# Shaping a minibinder's interface with an SRPBCC domain

The target was a ligand-binding SRPBCC domain-containing protein from Pseudomonadota. Its site lay mostly on beta strands, where hydrophobic and polar side chains mingled, and extended into nearby loops.

Target sequence: MKIYRLYRRQELKMSIEQAWQFFSSPHNLNQITPSFFHVDITSPVPDDLYAGLMISYRMKAVFGISMAWLSEISHCEKPKRFIYQQCVGPFHFWNHEVSFTQQDEKIMLEDIVFYSMRWSWLGDLLHAMVIHDKLKRIFDARQDYLQAHWGTLAKSERL

Starting minibinder, 78 residues: MDLRLTEELRRALRDYNRARRRLNIYLRRARRGGDVDLDEPAERYRRALRRYMRVLRKYLKDNDMTFADFNELLRRNR

Structure prediction before any mutation:
Amino acid sequence: MKIYRLYRRQELKMSIEQAWQFFSSPHNLNQITPSFFHVDITSPVPDDLYAGLMISYRMKAVFGISMAWLSEISHCEKPKRFIYQQCVGPFHFWNHEVSFTQQDEKIMLEDIVFYSMRWSWLGDLLHAMVIHDKLKRIFDARQDYLQAHWGTLAKSERL
Amino acid sequence: MDLRLTEELRRALRDYNRARRRLNIYLRRARRGGDVDLDEPAERYRRALRRYMRVLRKYLKDNDMTFADFNELLRRNR
């Protein structure tokens, strides 16, 4: 399978405990995600994540048909990192690691996504290009939100 | 393990967890910039996941359970 990679890093004026509390909530992640990728969380989410926890979502497809997405927390190392792994969903493979490194009064947030598309003929290349751009837009919007609330860069220094 | 789980489900879950742990080692190496072939460990993971999901869905249907119910069952027995 062809595995694509998306990597983002961002410095935030947060303690690592604040970062864990914010980013370990699927509700908070949904709040900072553009509306075209919003999901309805359909399972209870505990206050503390743990390895083995499954979280279910309902996502609206382009045709108005609901699609199920089921993720597992495949690794949880509080307060440093956790991993979302797709069990059921639109990707052939999806792994999203979120990690925090304390740097004095700031943290470095890192997101790394490894993902694969369901293969079909040349149409998969076109879908991969479209999906890649959508994922980029999702993470750009998340970074803009986080920059506005906890950012360390002046507006003119943003890339 | 919960003794109320079927033998088939316990075996599928065990195989899934083994494949998942192995894959996570490869992914951490790849994150550090290592030249890592992810194809074989990801494909093994996906096969084990597919078997686990198939067996789990049958178990949930047979017991009139949701995934949330299963989460609670596993949480109580860890």

Binder helix 1 lay against target E72, S74, E97 and F114. Helix 2 ran from target M1 past F93 and C87 to M54, while helix 3 met target P44, Y50, M54 and L70. Every structure and effect described here came from computational prediction, and none was measured.

## Around target M1 and M54

The first variant combined D39->S, M53->Q and N71->A, and was predicted to bind much more weakly than the starting design. Binder positions 39 and 71 lost their hydrogen bonds to the backbones of target M1 and M54, respectively. Binder Q53 gained one to the backbone of target C87, but brought a polar group into largely hydrophobic surroundings. No single change could be blamed.

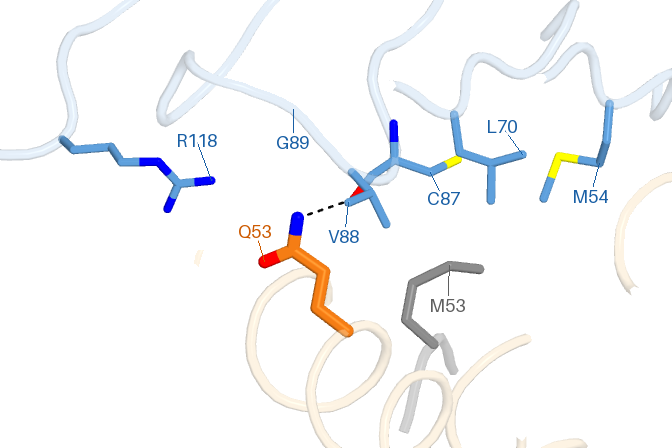
Binder M53->Q near target M54, L70, C87 and V88, with the old side chain gray, the new one orange and target residues blue. Each close-up shows one of several predicted models, with close polar atoms joined by dashes; the discussion ignores those that don't recur across predictions.

Together, R28->M, D39->W and L49->I were predicted to weaken binding greatly. Binder M28 removed a positive charge near target R81, and I49 still touched target C87. Binder W39 traded the backbone hydrogen bond for packing against target M1, while binder A42 and E43 lost contact there. The bulky ring may have displaced its neighbors.

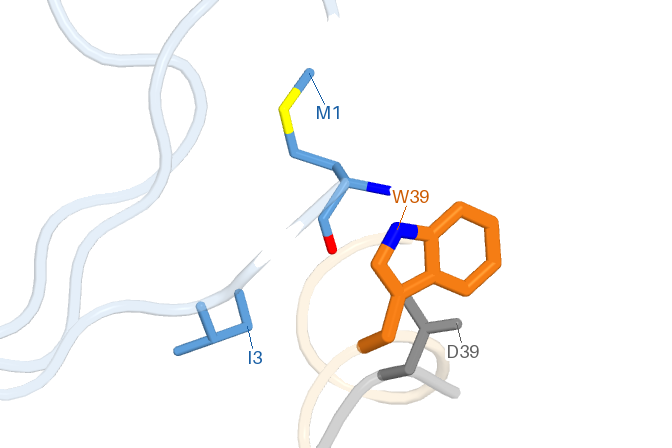
Binder D39->W beside target M1 and I3.

N71->I alone left predicted binding about the same. The isoleucine rested against target M54 without the asparagine's hydrogen bond, suggesting that this bond was dispensable. Contacts elsewhere shifted both ways: binder R20 gained a salt bridge with target E72, and binder A68 left target P44. Neutral variants like this were not carried forward.

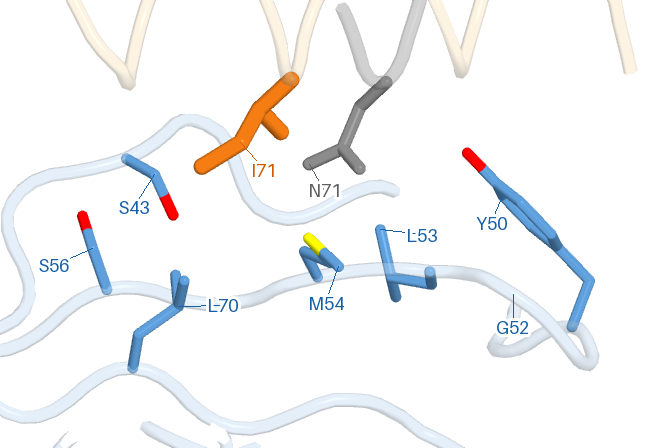
Binder N71->I among target Y50, L53 and M54.

A variant with L38->W, A68->W and N71->Y was predicted to bind far more weakly. The original residues had touched target I3 and F114, P44, and M54, respectively. The complex could no longer be modelled reliably, so crowding by the larger rings was only a possible explanation.

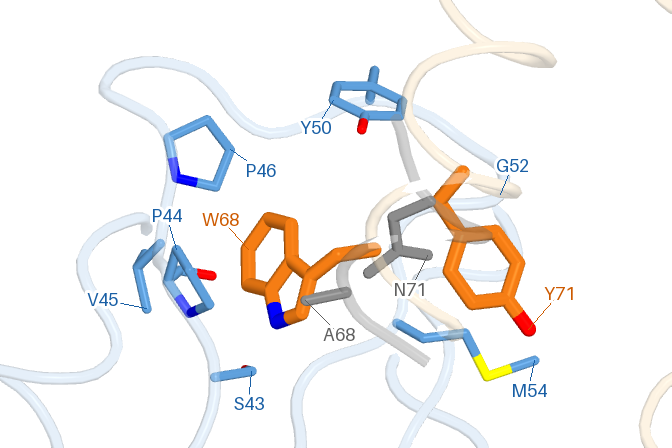
Binder N71->Y and A68->W with target P44, Y50 and M54.

L56->F made little difference to predicted binding. The leucine had leaned on target M54, whereas the phenylalanine only grazed it, and binder F67 picked up target S56. A larger side chain did not mean closer packing.

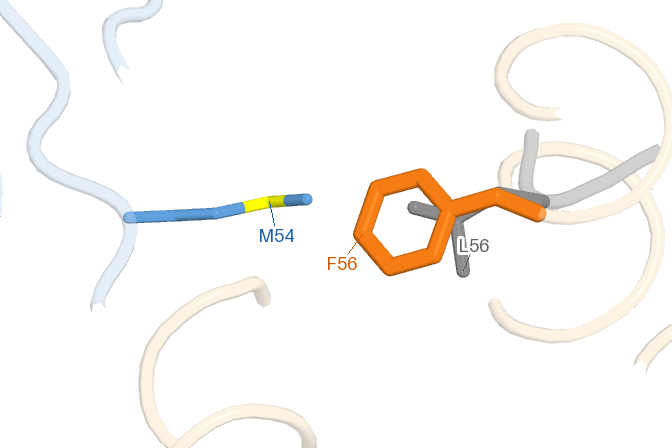
Binder L56->F next to target M54.

The single change M53->H was predicted to weaken binding sharply. The methionine had only brushed target M54, L70, C87 and V88, and the histidine still brushed L70 and V88, so the contacts hardly explained the size of the loss. This hydrophobic patch may tolerate polar side chains poorly, which would also fit the earlier variant containing binder Q53.

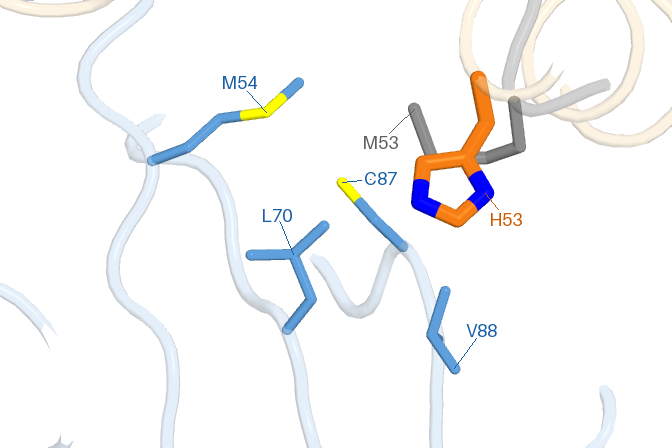
Binder M53->H facing target M54, L70, C87 and V88.

## The central strands and the start of the target chain

With R20->Q, E43->D and L49->I, predicted binding stayed level with the starting design, still the best design so far. Binder Q20 hydrogen-bonded to target E72 instead of the backbone of target S74. Binder D43 and I49 preserved the contacts with target M1 and C87, so similar interactions had largely replaced the old ones.

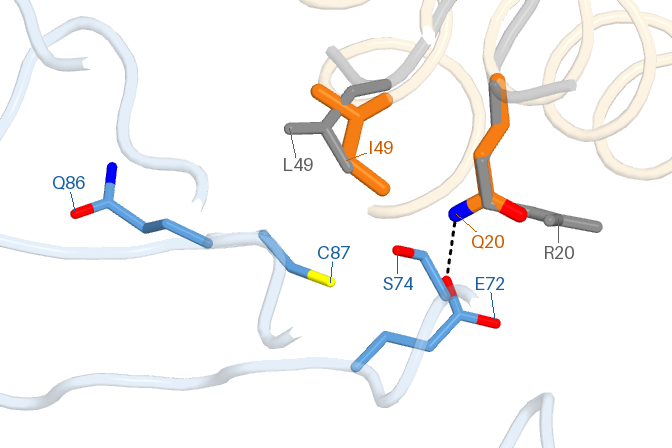
Binder R20->Q and L49->I with target E72, S74 and C87.

Y45->T was predicted to bind about as tightly as the start. The tyrosine had covered target Q85 and F93, while the threonine made no lasting contact. New interactions, including binder L49 against target Q85 and binder M53 against target M54, may have compensated.

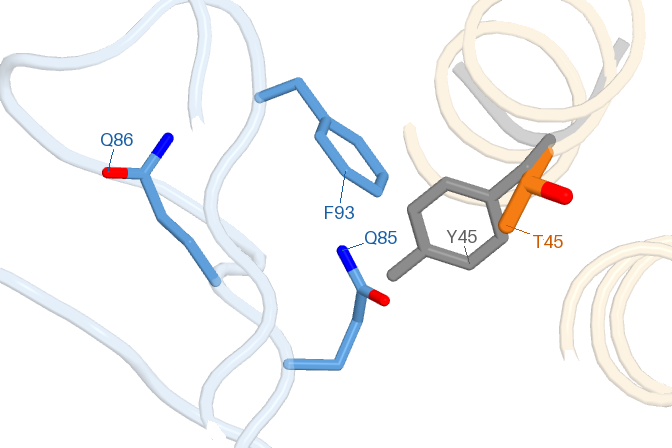
Binder Y45->T near target Q85 and F93.

E43->V had no appreciable effect on predicted binding. The valine gave up most of the glutamate's contact with target M1, suggesting that this contact contributed little.

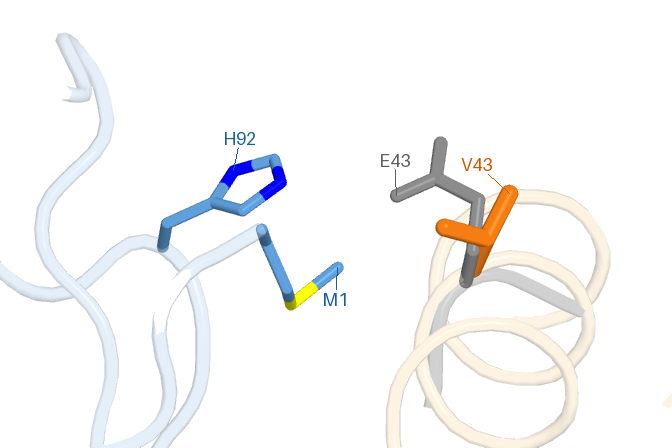
Binder E43->V near target M1 and H92.

L49->N was predicted to strengthen binding, and this variant became the best design so far. The asparagine kept the leucine's contact with target C87 and added a hydrogen bond to its backbone, although binder Y45 lost contact with target F93. The new bond was the likely source of the gain. A short polar side chain can outperform a hydrophobic one when a backbone partner lies within reach.

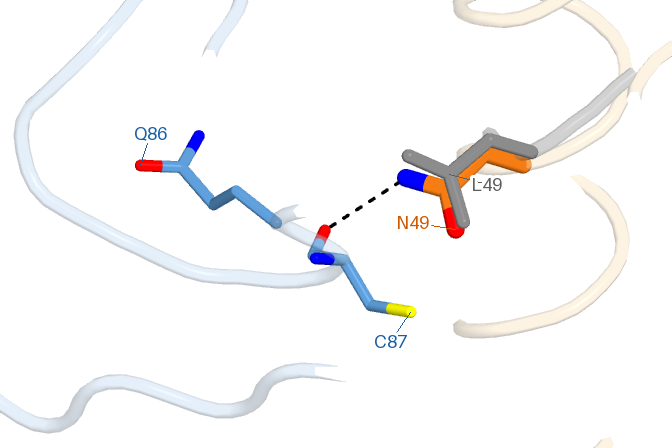
Binder L49->N beside target Q86 and C87.

Adding A42->V to the N49 design left predicted binding essentially unchanged. Like the alanine, the valine sat against target M1 and F93. New contacts elsewhere, including a hydrogen bond from binder E43 to target H92, brought no clear benefit, and the change was set aside.

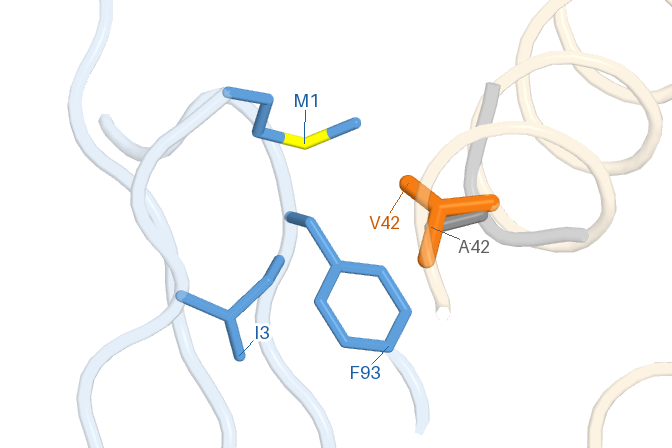
Binder A42->V with target M1, I3 and F93.

## The surface from target Q85 to F114

The combination of L27->N, L38->Y and Y45->K was predicted to bind much more weakly than the N49 design. Binder N27 lost the leucine's contact with target F114, instead touching target I83 and hydrogen-bonding to target N95. Binder Y38 still met target I3 and F114, and K45 added a hydrogen bond to target Q85, but binder D39 and A42 lost interactions with target M1. The added hydrogen bonds apparently could not offset these losses.

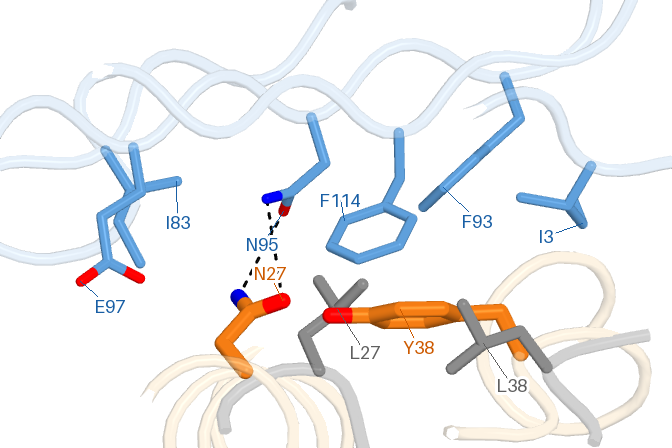
Binder L27->N and L38->Y among target I3, I83, N95 and F114.

Predicted binding held steady with R46->I. The change removed hydrogen bonds to target H92, but also removed a like charge near target R118 and added hydrophobic contact with target F93. These effects may have cancelled.

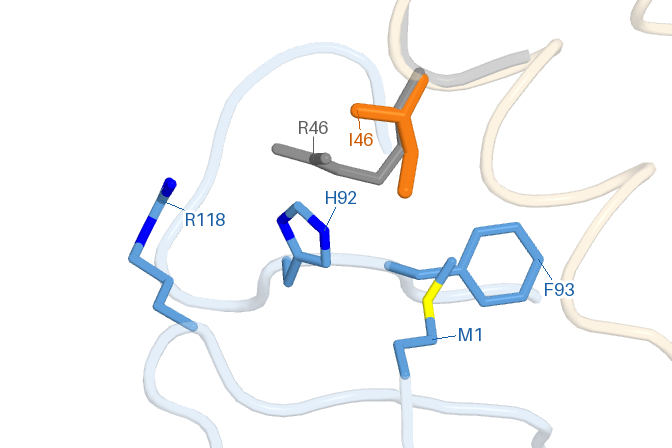
Binder R46->I near target M1, H92, F93 and R118.

N24->D, Y45->F and N49->E together were predicted to weaken binding. Binder position 24 went from marginal contact to no stable contact, and F45 lay against target Q85 and F93. Binder E49 still touched target C87 but lost the backbone hydrogen bond, and binder R46 lost a hydrogen bond to target H92. Glutamate's side chain normally cannot donate a hydrogen bond, making position 49 a plausible cause, though it was not isolated.

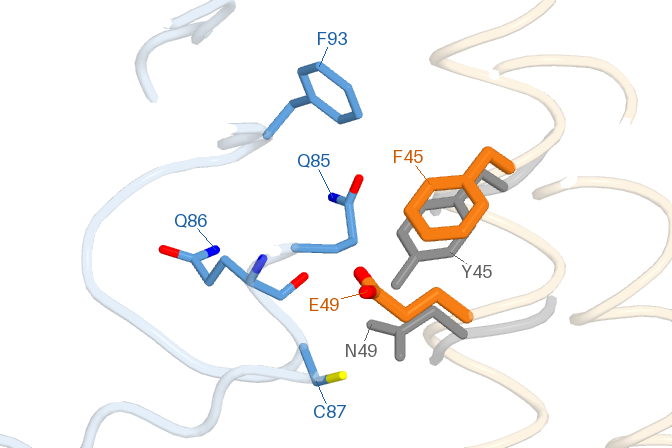
Binder Y45->F and N49->E with target Q85, C87 and F93.

## Helix 2 and its flanking helices

A variant carrying A42->V, Y45->F and R75->H was predicted to bind more tightly and became the best design so far, retaining N49. Each position kept its partners: binder V42 met target M1 and F93, F45 met target Q85, and H75 met target Y50. Nearby, binder E43 gained a hydrogen bond to target H92, and binder D39 switched from hydrogen bonding to packing at target M1. These modest shifts did not clearly explain the gain. Since A42->V alone had been neutral, the other changes or the combination presumably mattered.

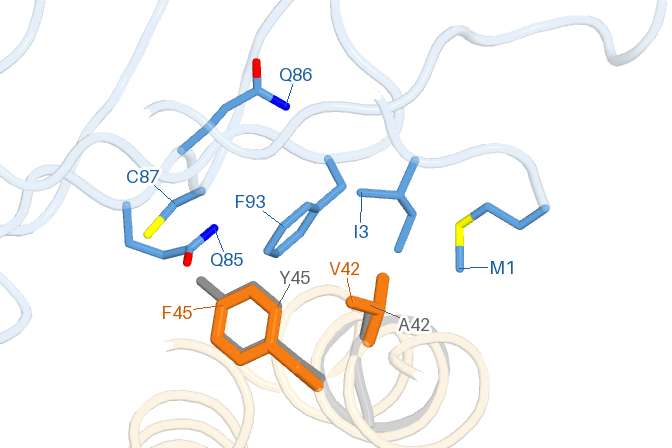
Binder A42->V and Y45->F with target M1, Q85 and F93.

On this new background, R28->D, E43->G and F67->W were predicted neither to strengthen nor to weaken binding appreciably. Binder D28 turned a repulsion with target R81 into a salt bridge, but sat near the negative charge of target E97. Binder G43 lost the hydrogen bond to target H92, while W67 kept the phenylalanine's contacts with target M54 and L70. Gains and losses may have balanced.

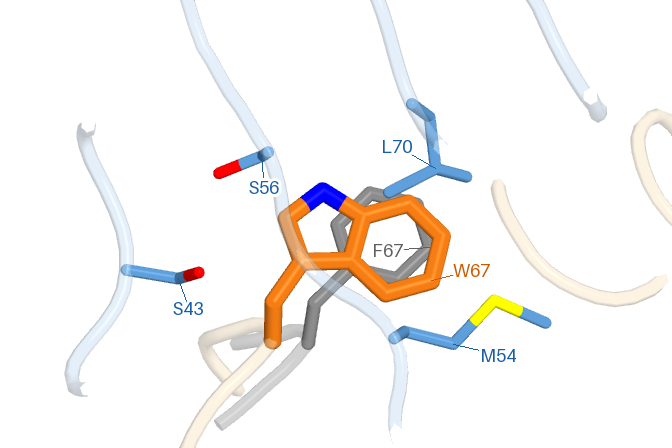
Binder F67->W beside target M54 and L70.

With L27->Q, R31->M and E43->Y, the binder was predicted to bind more weakly. Its Q27 stayed against target F114 and hydrogen-bonded to target E97. Binder M31 preserved packing with target E97 and I112 but lost the salt bridge, and Y43 lost hold of target M1 and H92. The missing charge pair may have contributed, though the changes were not tested separately.

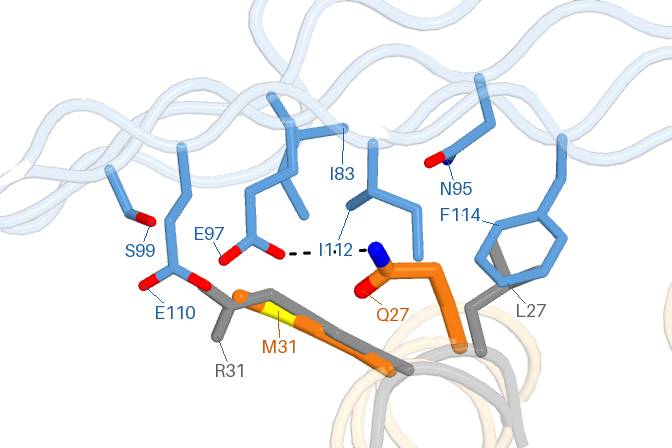
Binder R31->M and L27->Q with target E97, I112 and F114.

## The whole interface

The best design overall carried A42->V, Y45->F, L49->N and R75->H, and was predicted to bind far more tightly than the start, with a confidently modelled interface.

Final sequence: MDLRLTEELRRALRDYNRARRRLNIYLRRARRGGDVDLDEPVERFRRANRRYMRVLRKYLKDNDMTFADFNELLHRNR

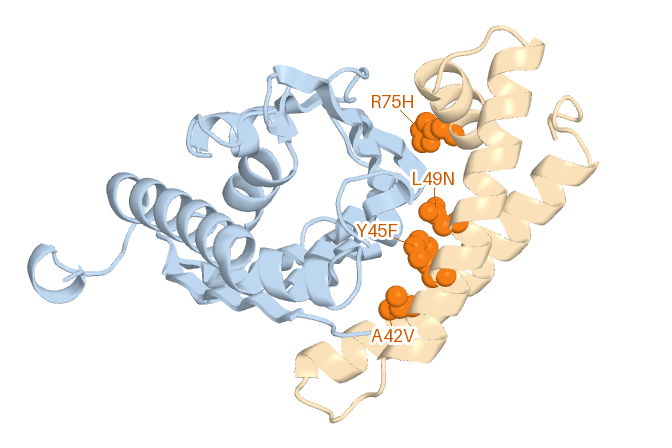
The final complex, with the target pale blue, the binder pale orange and side chains that differ from the start as orange spheres.

The predictions favored hydrophobic packing supported by well-placed polar groups. The clearest preferences were asparagine at binder position 49, bonded to the backbone of target C87, and methionine at 53, beside target C87 and V88. Binder V42, F45 and H75 were favored as a set. Less directly, the results supported keeping binder L27 and L38 against target F114, R31 paired with target E97, and D39 beside target M1. Binder positions 43, 46, 56 and 71 each tolerated a hydrophobic replacement without benefit.

The predictions argued against histidine at binder position 53. Combined changes also cast doubt on glutamine there, glutamate at 49, polar residues at 27, loss of the positive charge at 31, and large aromatic rings placed together at 38, 68 and 71.